# Side chains at the interface of a minibinder and a flavodoxin family protein

The target is a flavodoxin family protein from Bacillota.

Target sequence: MKVAIRYYTKSKKGNTEKIAKHIENKINIEALDVTHPLEEVVDTLILVNAMYAANIDKEVKEFLKANKDNIKCVINVNSAASGASTYKTVKKTCDEYNIPISEKEFHTVASWIFLNKGRPNEEDFAKLDKFLEEVIK

Starting binder sequence: NAERERREFLEGMFAIAIDFAELIGDPGSEKIAKRLFKLNEKDDRAEMKKQARRLKAVASNPDLIKMGDKILEILSRN

A model of the two together, with the target as the first chain:
Amino acid sequence: MKVAIRYYTKSKKGNTEKIAKHIENKINIEALDVTHPLEEVVDTLILVNAMYAANIDKEVKEFLKANKDNIKCVINVNSAASGASTYKTVKKTCDEYNIPISEKEFHTVASWIFLNKGRPNEEDFAKLDKFLEEVIK
Amino acid sequence: NAERERREFLEGMFAIAIDFAELIGDPGSEKIAKRLFKLNEKDDRAEMKKQARRLKAVASNPDLIKMGDKILEILSRN
């Protein structure tokens, strides 16, 4: 099984990057931001993103469009200060480009400035680890 | 540039306010947050202050009220 990890974040050292790097360390696959195209077909793309104004960033949508022919399946992972999932929006984009997407998705509350300080915490990452064990392999 | 940093910070704040209002089903707060997002693109600080006060008055969710407070604090600095 060939797995790739791609993430997008506007924030330096933000929670989206932290989550992506946690997954990298857990499954031993380098996590790269979406400025890095997929150089080969992958069986699974773990797409790590964040909620932005009830949507996902255009950079995520552009990445999916540009790389659609190299993706056999997307697994969505996101954080949001609100705790909302980006799954519906990512699925809509994937459906538009005929990219298969797993119904198994992960999302968590994450800190932003004065909101949700300390999140994601070790319990949140333990839940992510359990999710990864279910969907990878 | 301090003004660009403030505008970018406020943009993120308004984006999160939209997300909260939509998630909890508060259309009054959602409308105000979307208006704030657009006003920030035009850098209409006086109107942004008015709308932030309206957000605090309309919202029942404590996090949205705290966001309104923070918005007013930031807009009062210079």

Every structure and every effect on binding described here is predicted by computation, not measured.

## The binder's first helix and its neighbours

What happens with tryptophan in place of the binder's Ala15, in helix 1?

Result: The swap is predicted to be damaging. Neither the starting design nor the mutant settles into a reliable position on the target, so contacts cannot say why. The starting design remains the running best.

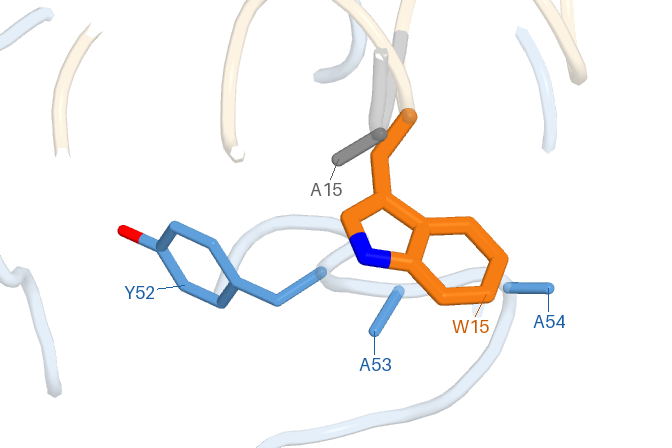
Tryptophan in place of Ala15 near target Tyr52, Ala53 and Ala54, with the old side chain gray, the new one orange and the target's residues blue. These views use one predicted model apiece and draw its polar contacts as dashes; a bond that most other predictions lack is treated as absent in the text.

What about isoleucine in place of Glu11 and methionine in place of Glu22 in helix 1, with glutamate in place of Lys66 in helix 4?

Result: This mutant is predicted to be tolerated, with no real gain. Its placement remains uncertain despite the two new hydrophobic side chains, and the swaps are dropped.

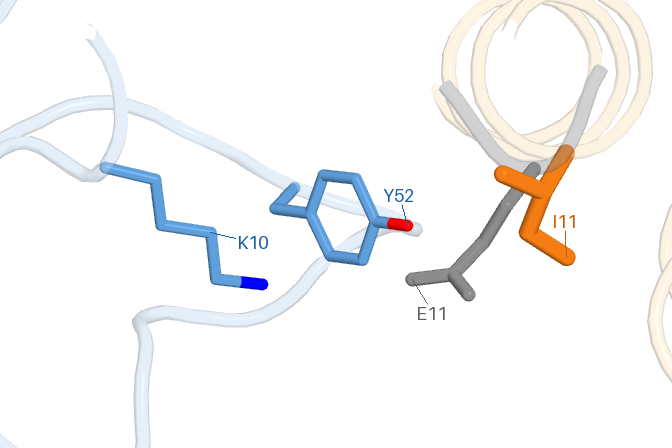
Isoleucine in place of Glu11, with target Lys10 and Tyr52.

How does the binder fare with tryptophan in place of Asp19, valine in place of Glu22 and leucine in place of Met67?

Result: Together they are predicted to destabilize the complex. Helix 1 trades two acids for hydrophobic groups, but there is no trustworthy binding arrangement in which to trace the harm. None is kept.

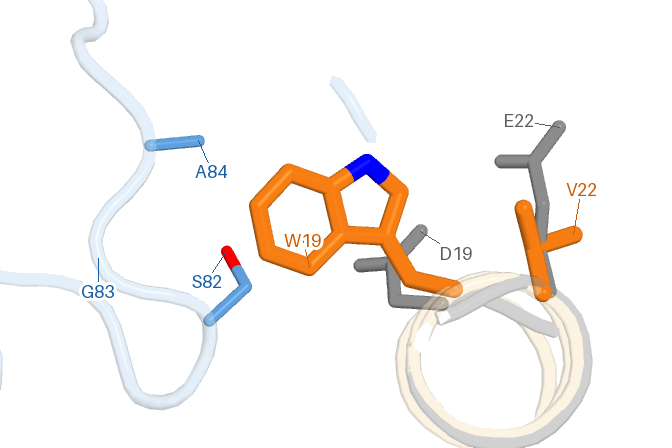
Tryptophan in place of Asp19 and valine in place of Glu22 near target Ser82, Gly83 and Ala84, with the old binder laid onto the new pose.

## Helices 2 and 4

What follows from tyrosine in place of Phe37 in helix 2 and isoleucine in place of Met67 in helix 4?

Result: The pair is predicted to be tolerated. The mutant does take up a defined position, with Tyr37 against the target's Tyr52 and Ile67 grazing its Phe114 and Leu115. These contacts bring no clear advantage, so the running best is unchanged.

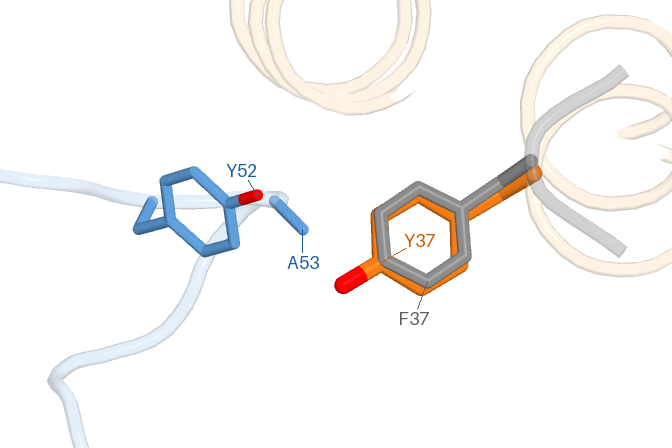
Tyrosine in place of Phe37, with target Tyr52 and Ala53.

Does arginine in place of Lys66, in helix 4, make a difference?

Result: Predicted stability stays about the same. Arg66 keeps the positive charge and lies against the target's Phe114, a reasonable pairing because arginine's flat tip can rest on an aromatic ring. The swap is nevertheless left behind.

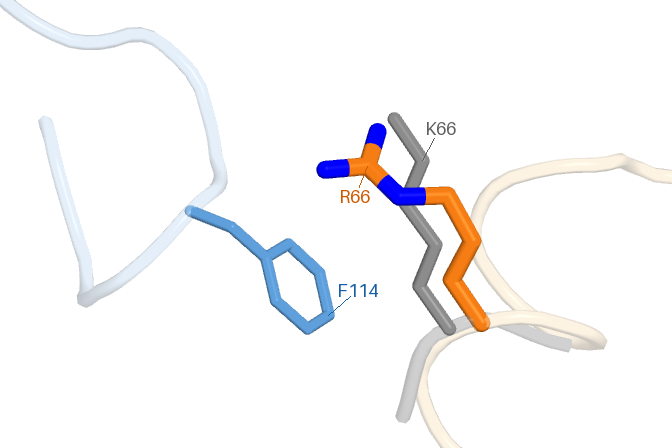
Arginine in place of Lys66, with target Phe114.

## Along helix 1

What comes of arginine in place of Ala15, methionine in place of Ile16 and arginine in place of Leu23?

Result: The combination is predicted to be damaging and is discarded. It puts long, charged side chains at two formerly nonpolar positions, but the binder's placement is unresolved both before and after, leaving the cause unknown.

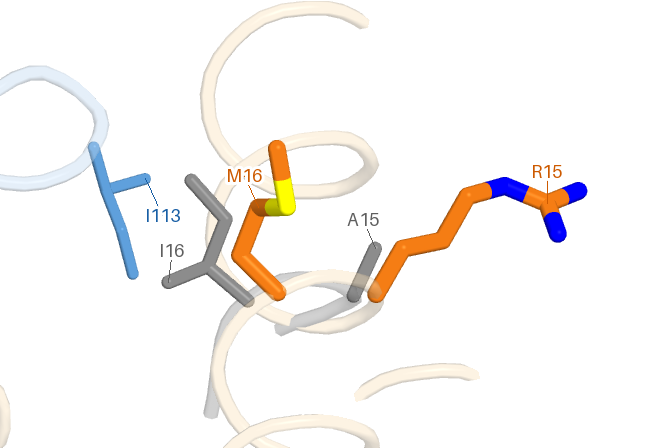
Methionine in place of Ile16 and arginine in place of Ala15 near target Ile113, with the old binder laid onto the new pose.

And alanine in place of Met13, on its own?

Result: This swap is predicted to stabilize the complex, and the mutant becomes the running best. The binder now has a well-defined position, with Ala13 against the target's Trp112. Further along, binder Glu11 hydrogen-bonds to target Tyr52, and binder Ala15 rests on target Tyr52 and Ala53. A plausible reading is that a methyl group leaves room for the large tryptophan ring, whereas methionine holds the helix away.

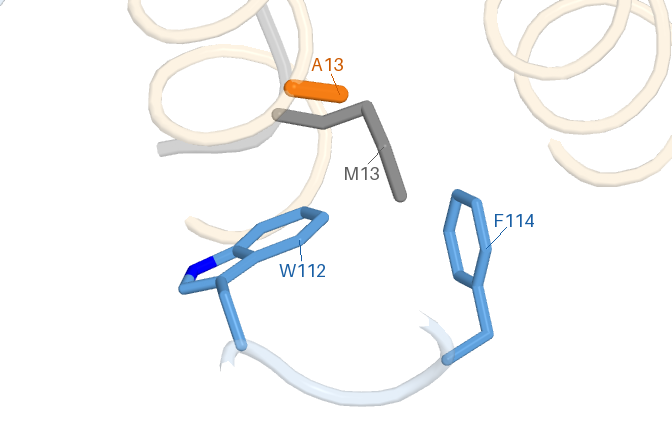
Alanine in place of Met13, with target Trp112 and Phe114.

Where does that design go with glutamine in place of Glu11 and leucine in place of Ala13?

Result: The mutant is predicted to destabilize the complex and is not kept. The binder's position becomes uncertain again, so neither Glu11's hydrogen bond to target Tyr52 nor the fit against target Trp112 has a dependable replacement. The lost charge, the added bulk or both could be responsible.

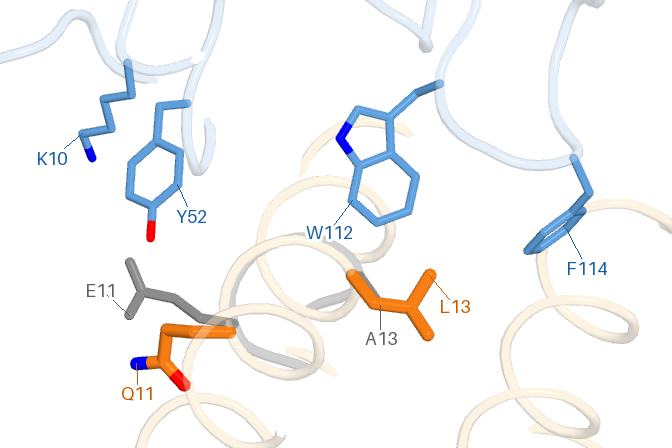
Glutamine in place of Glu11 and leucine in place of Ala13, with target Lys10, Tyr52, Trp112 and Phe114.

What is the effect of glutamate in place of Gly12, serine in place of Ala15 and isoleucine in place of Met67?

Result: The three are predicted to be advantageous, and all enter the running best. Gly12 only brushed the target's Trp112, while Glu12 lies against it and forms a hydrogen bond. Ser15 retains alanine's contacts with target Tyr52 and Ala53 and adds a hydrogen bond to the Ala53 backbone, as a small hydroxyl can do in a tight space. Ile67 sits on target Phe114 and Leu115, where methionine met Trp112 and Phe114.

Elsewhere, binder Phe20 and Phe37 reach target Ala81 and Ala53 respectively, while binder Asp19 stops packing on Ala53 and Leu23 leaves Ala84. The new hydrogen bonds may help, but no single swap can claim the gain.

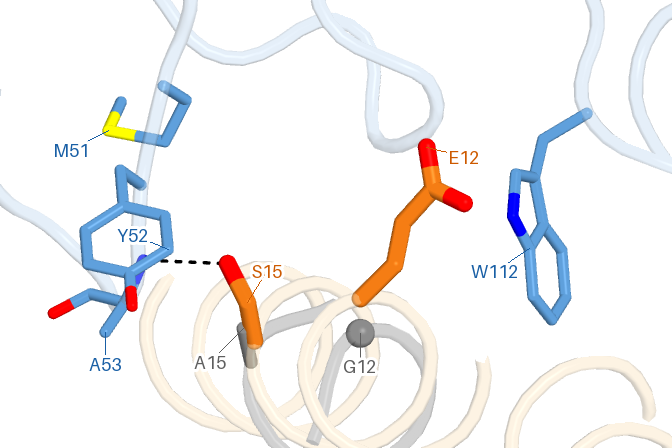
Serine in place of Ala15 and glutamate in place of Gly12, with target Met51, Tyr52, Ala53 and Trp112.

## Helices 2 and 3

Do arginine in place of Lys34 in helix 2 and leucine in place of Val58 in helix 3 matter?

Result: The pair is predicted to stabilize the complex and is carried forward. Lys34 had no lasting contact with the target, and Arg34 merely skims its Ala53 and Ala54. Position 58 has no steady partner on the target either way, and binder Phe37 loses its contact with Ala53. These contacts do not explain the gain, which might arise within the binder's own fold.

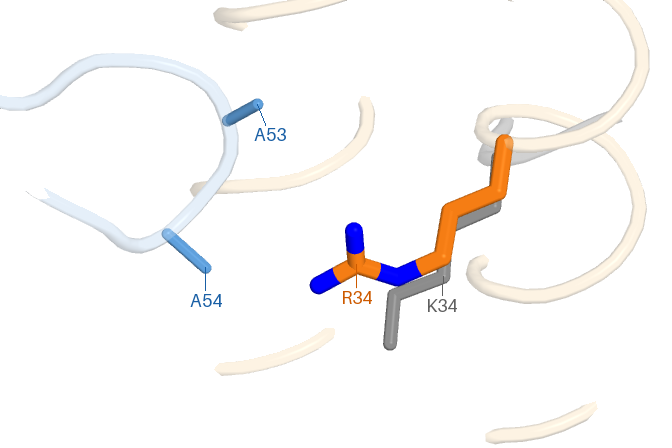
Arginine in place of Lys34, with target Ala53 and Ala54.

## The target-facing side of helix 1

How do aspartate in place of Glu12 and alanine in place of Leu23 play out?

Result: Both together are predicted to be tolerated, and the running best stands. The shorter Asp12 loses the hydrogen bond to target Trp112 and hardly reaches the ring, while Ala23 keeps only a trace of leucine's contact with target Ser82. Neither full contact appears essential here.

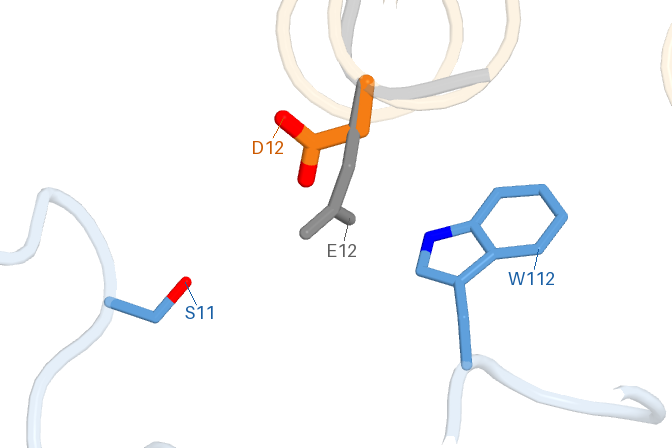
Aspartate in place of Glu12, with target Ser11 and Trp112.

What if phenylalanine stands in place of Asp19 and leucine in place of Glu22?

Result: This mutant is predicted to be severely damaging and is set aside. In the running best, Asp19 rests on target Met51 and hydrogen-bonds to the backbone of Ala53 and Ala54, while Glu22 lies against Ala54. The mutant has no reliable placement at all. A carboxylate can accept hydrogen bonds from backbone NH groups and a phenyl ring cannot replace it, so losing Asp19 is a likely cause, though neither swap is tested alone.

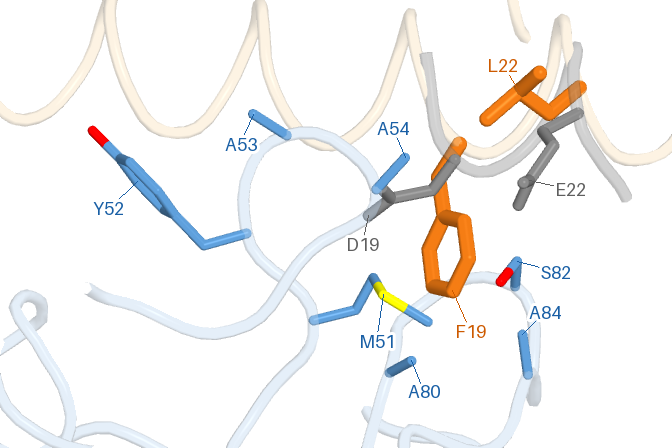
Phenylalanine in place of Asp19 and leucine in place of Glu22, with target Met51, Tyr52, Ala53, Ala54, Ala80, Ser82 and Ala84.

What do glutamine in place of Glu11 and alanine in place of Ile18 do?

Result: They are predicted to destabilize the complex greatly, and neither is retained. Gln11 still lies on target Tyr52 but lacks glutamate's hydrogen bond to it, and Ala18 falls short of the target Ala53 that isoleucine covered. Binder Asp19 also loses its contact with Met51 and its hydrogen bond to the Ala53 backbone, and binder Phe20 leaves Ala81. Binder Phe37 regains Ala53, but the overall pattern suggests that helix 1 sits less snugly.

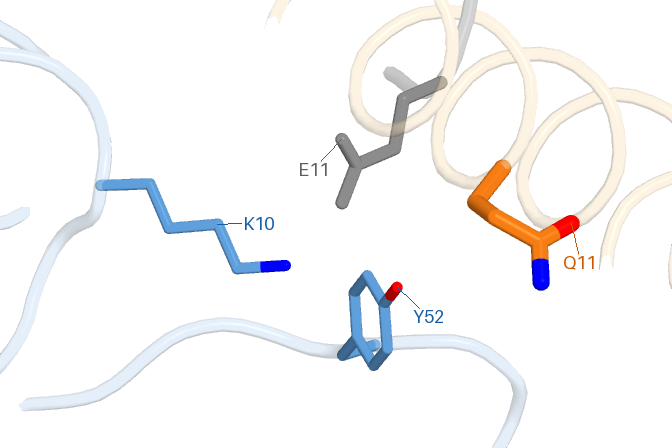
Glutamine in place of Glu11, with target Lys10 and Tyr52.

What about leucine in place of Ala13, this time alone?

Result: The swap is predicted to be damaging, so alanine stays. Leu13 reaches target Phe114 as well as Trp112, but binder Ile67 loses its contact with target Leu115. With both methionine and leucine faring worse than alanine, the likely lesson is that this position has little spare room.

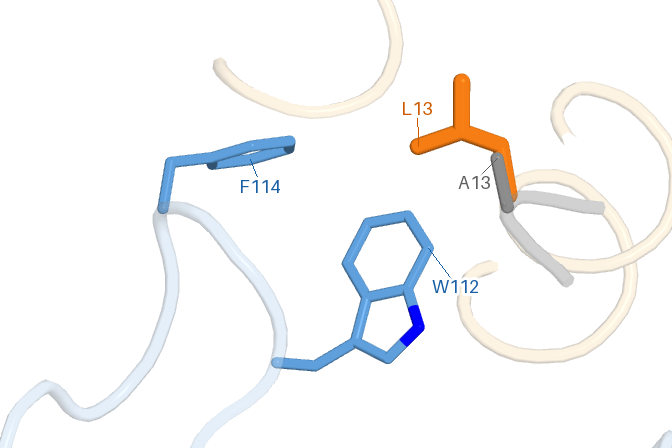
Leucine in place of Ala13, with target Trp112 and Phe114.

## Around the target's Trp112 to Leu115 loop

How does the complex respond to isoleucine in place of Phe9 in helix 1 and phenylalanine in place of Lys70 in helix 4?

Result: The pair is predicted to be advantageous and joins the running best. Phe9 touched target Trp112 and Ile113, whereas Ile9 keeps only Ile113. Lys70 met just Phe114, but Phe70 spans Trp112, Ile113 and Phe114. An aromatic ring should suit this hydrophobic loop better than a charged chain, and the smaller Ile9 may make room for it, although their contributions cannot be separated.

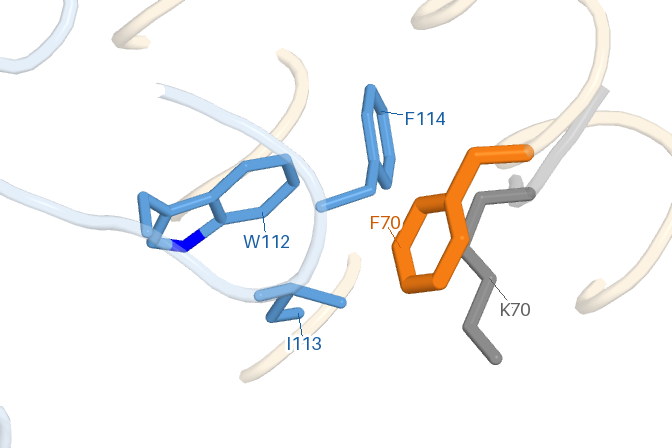
Phenylalanine in place of Lys70, with target Trp112, Ile113 and Phe114.

What does tyrosine in place of Ile67, in helix 4, bring?

Result: The swap is predicted to destabilize the complex strongly and is not adopted. Ile67 rests on target Phe114, and Tyr67 extends to Trp112 and Leu115 too. Yet binder Ile9 loses target Ile113, Phe20 loses Ala81, and Asp63 loses Leu115. The larger ring seems to win its own contacts by displacing others.

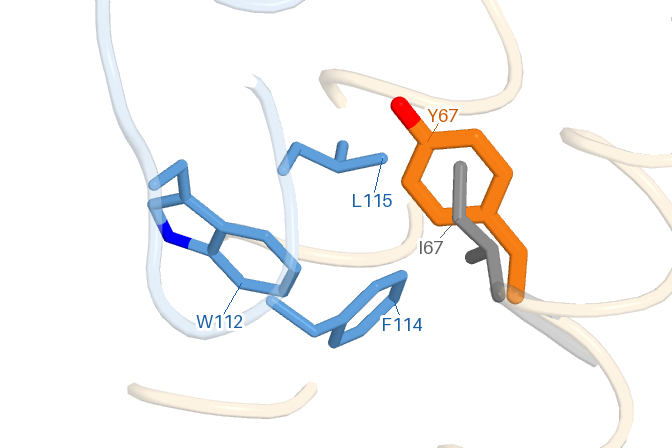
Tyrosine in place of Ile67, with target Trp112, Phe114 and Leu115.

## What this target wants from a binder

The best design overall carries Ile9, Glu12, Ala13, Ser15, Arg34, Leu58, Ile67 and Phe70 as its changes from the start. It is predicted to form a far more stable complex, with a confidently modelled interface.

Final binder sequence: NAERERREILEEAFSIAIDFAELIGDPGSEKIARRLFKLNEKDDRAEMKKQARRLKALASNPDLIKIGDFILEILSRN

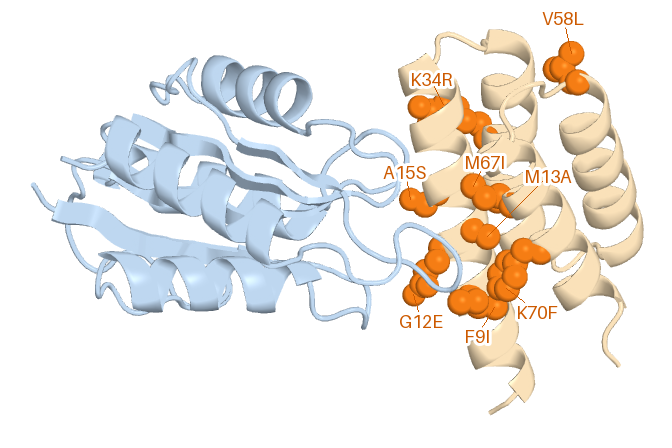
The whole final complex, with the target pale blue, the binder pale orange and side chains that differ from the start as orange spheres.

At the target's loop from Trp112 to Leu115, the predictions favor hydrophobic side chains of well-matched size. The clearest preference is for a small residue at binder position 13, beside Trp112. Binder Ile9, Ile16, Phe20, Ile67 and Phe70 surround the loop, with Lys66 and Asp63 adding contacts. Binder Glu12 hydrogen-bonds to Trp112, though that bond appears dispensable.

At the target's loop from Met51 to Ala54, the predictions favor hydrogen-bonding partners backed by nonpolar packing. Binder Glu11 bonds to Tyr52 and forms a salt bridge with target Lys10, while the small Ser15 and the acidic Asp19 engage the loop's backbone. Binder Ile18, Glu22 and Phe37 pack alongside, and Phe20 and Leu23 cover the nearby target Ala81, Ser82 and Ala84. Most of this evidence comes from combined swaps, so individual roles remain inferences.

The predictions disfavor bulk at binder positions 13 and 15, tyrosine at 67, hydrophobic replacements for Asp19 and Glu22 together, and removing Glu11's charge while shortening Ile18. They favor a side chain that fits among its neighbours over one that simply touches more of the target.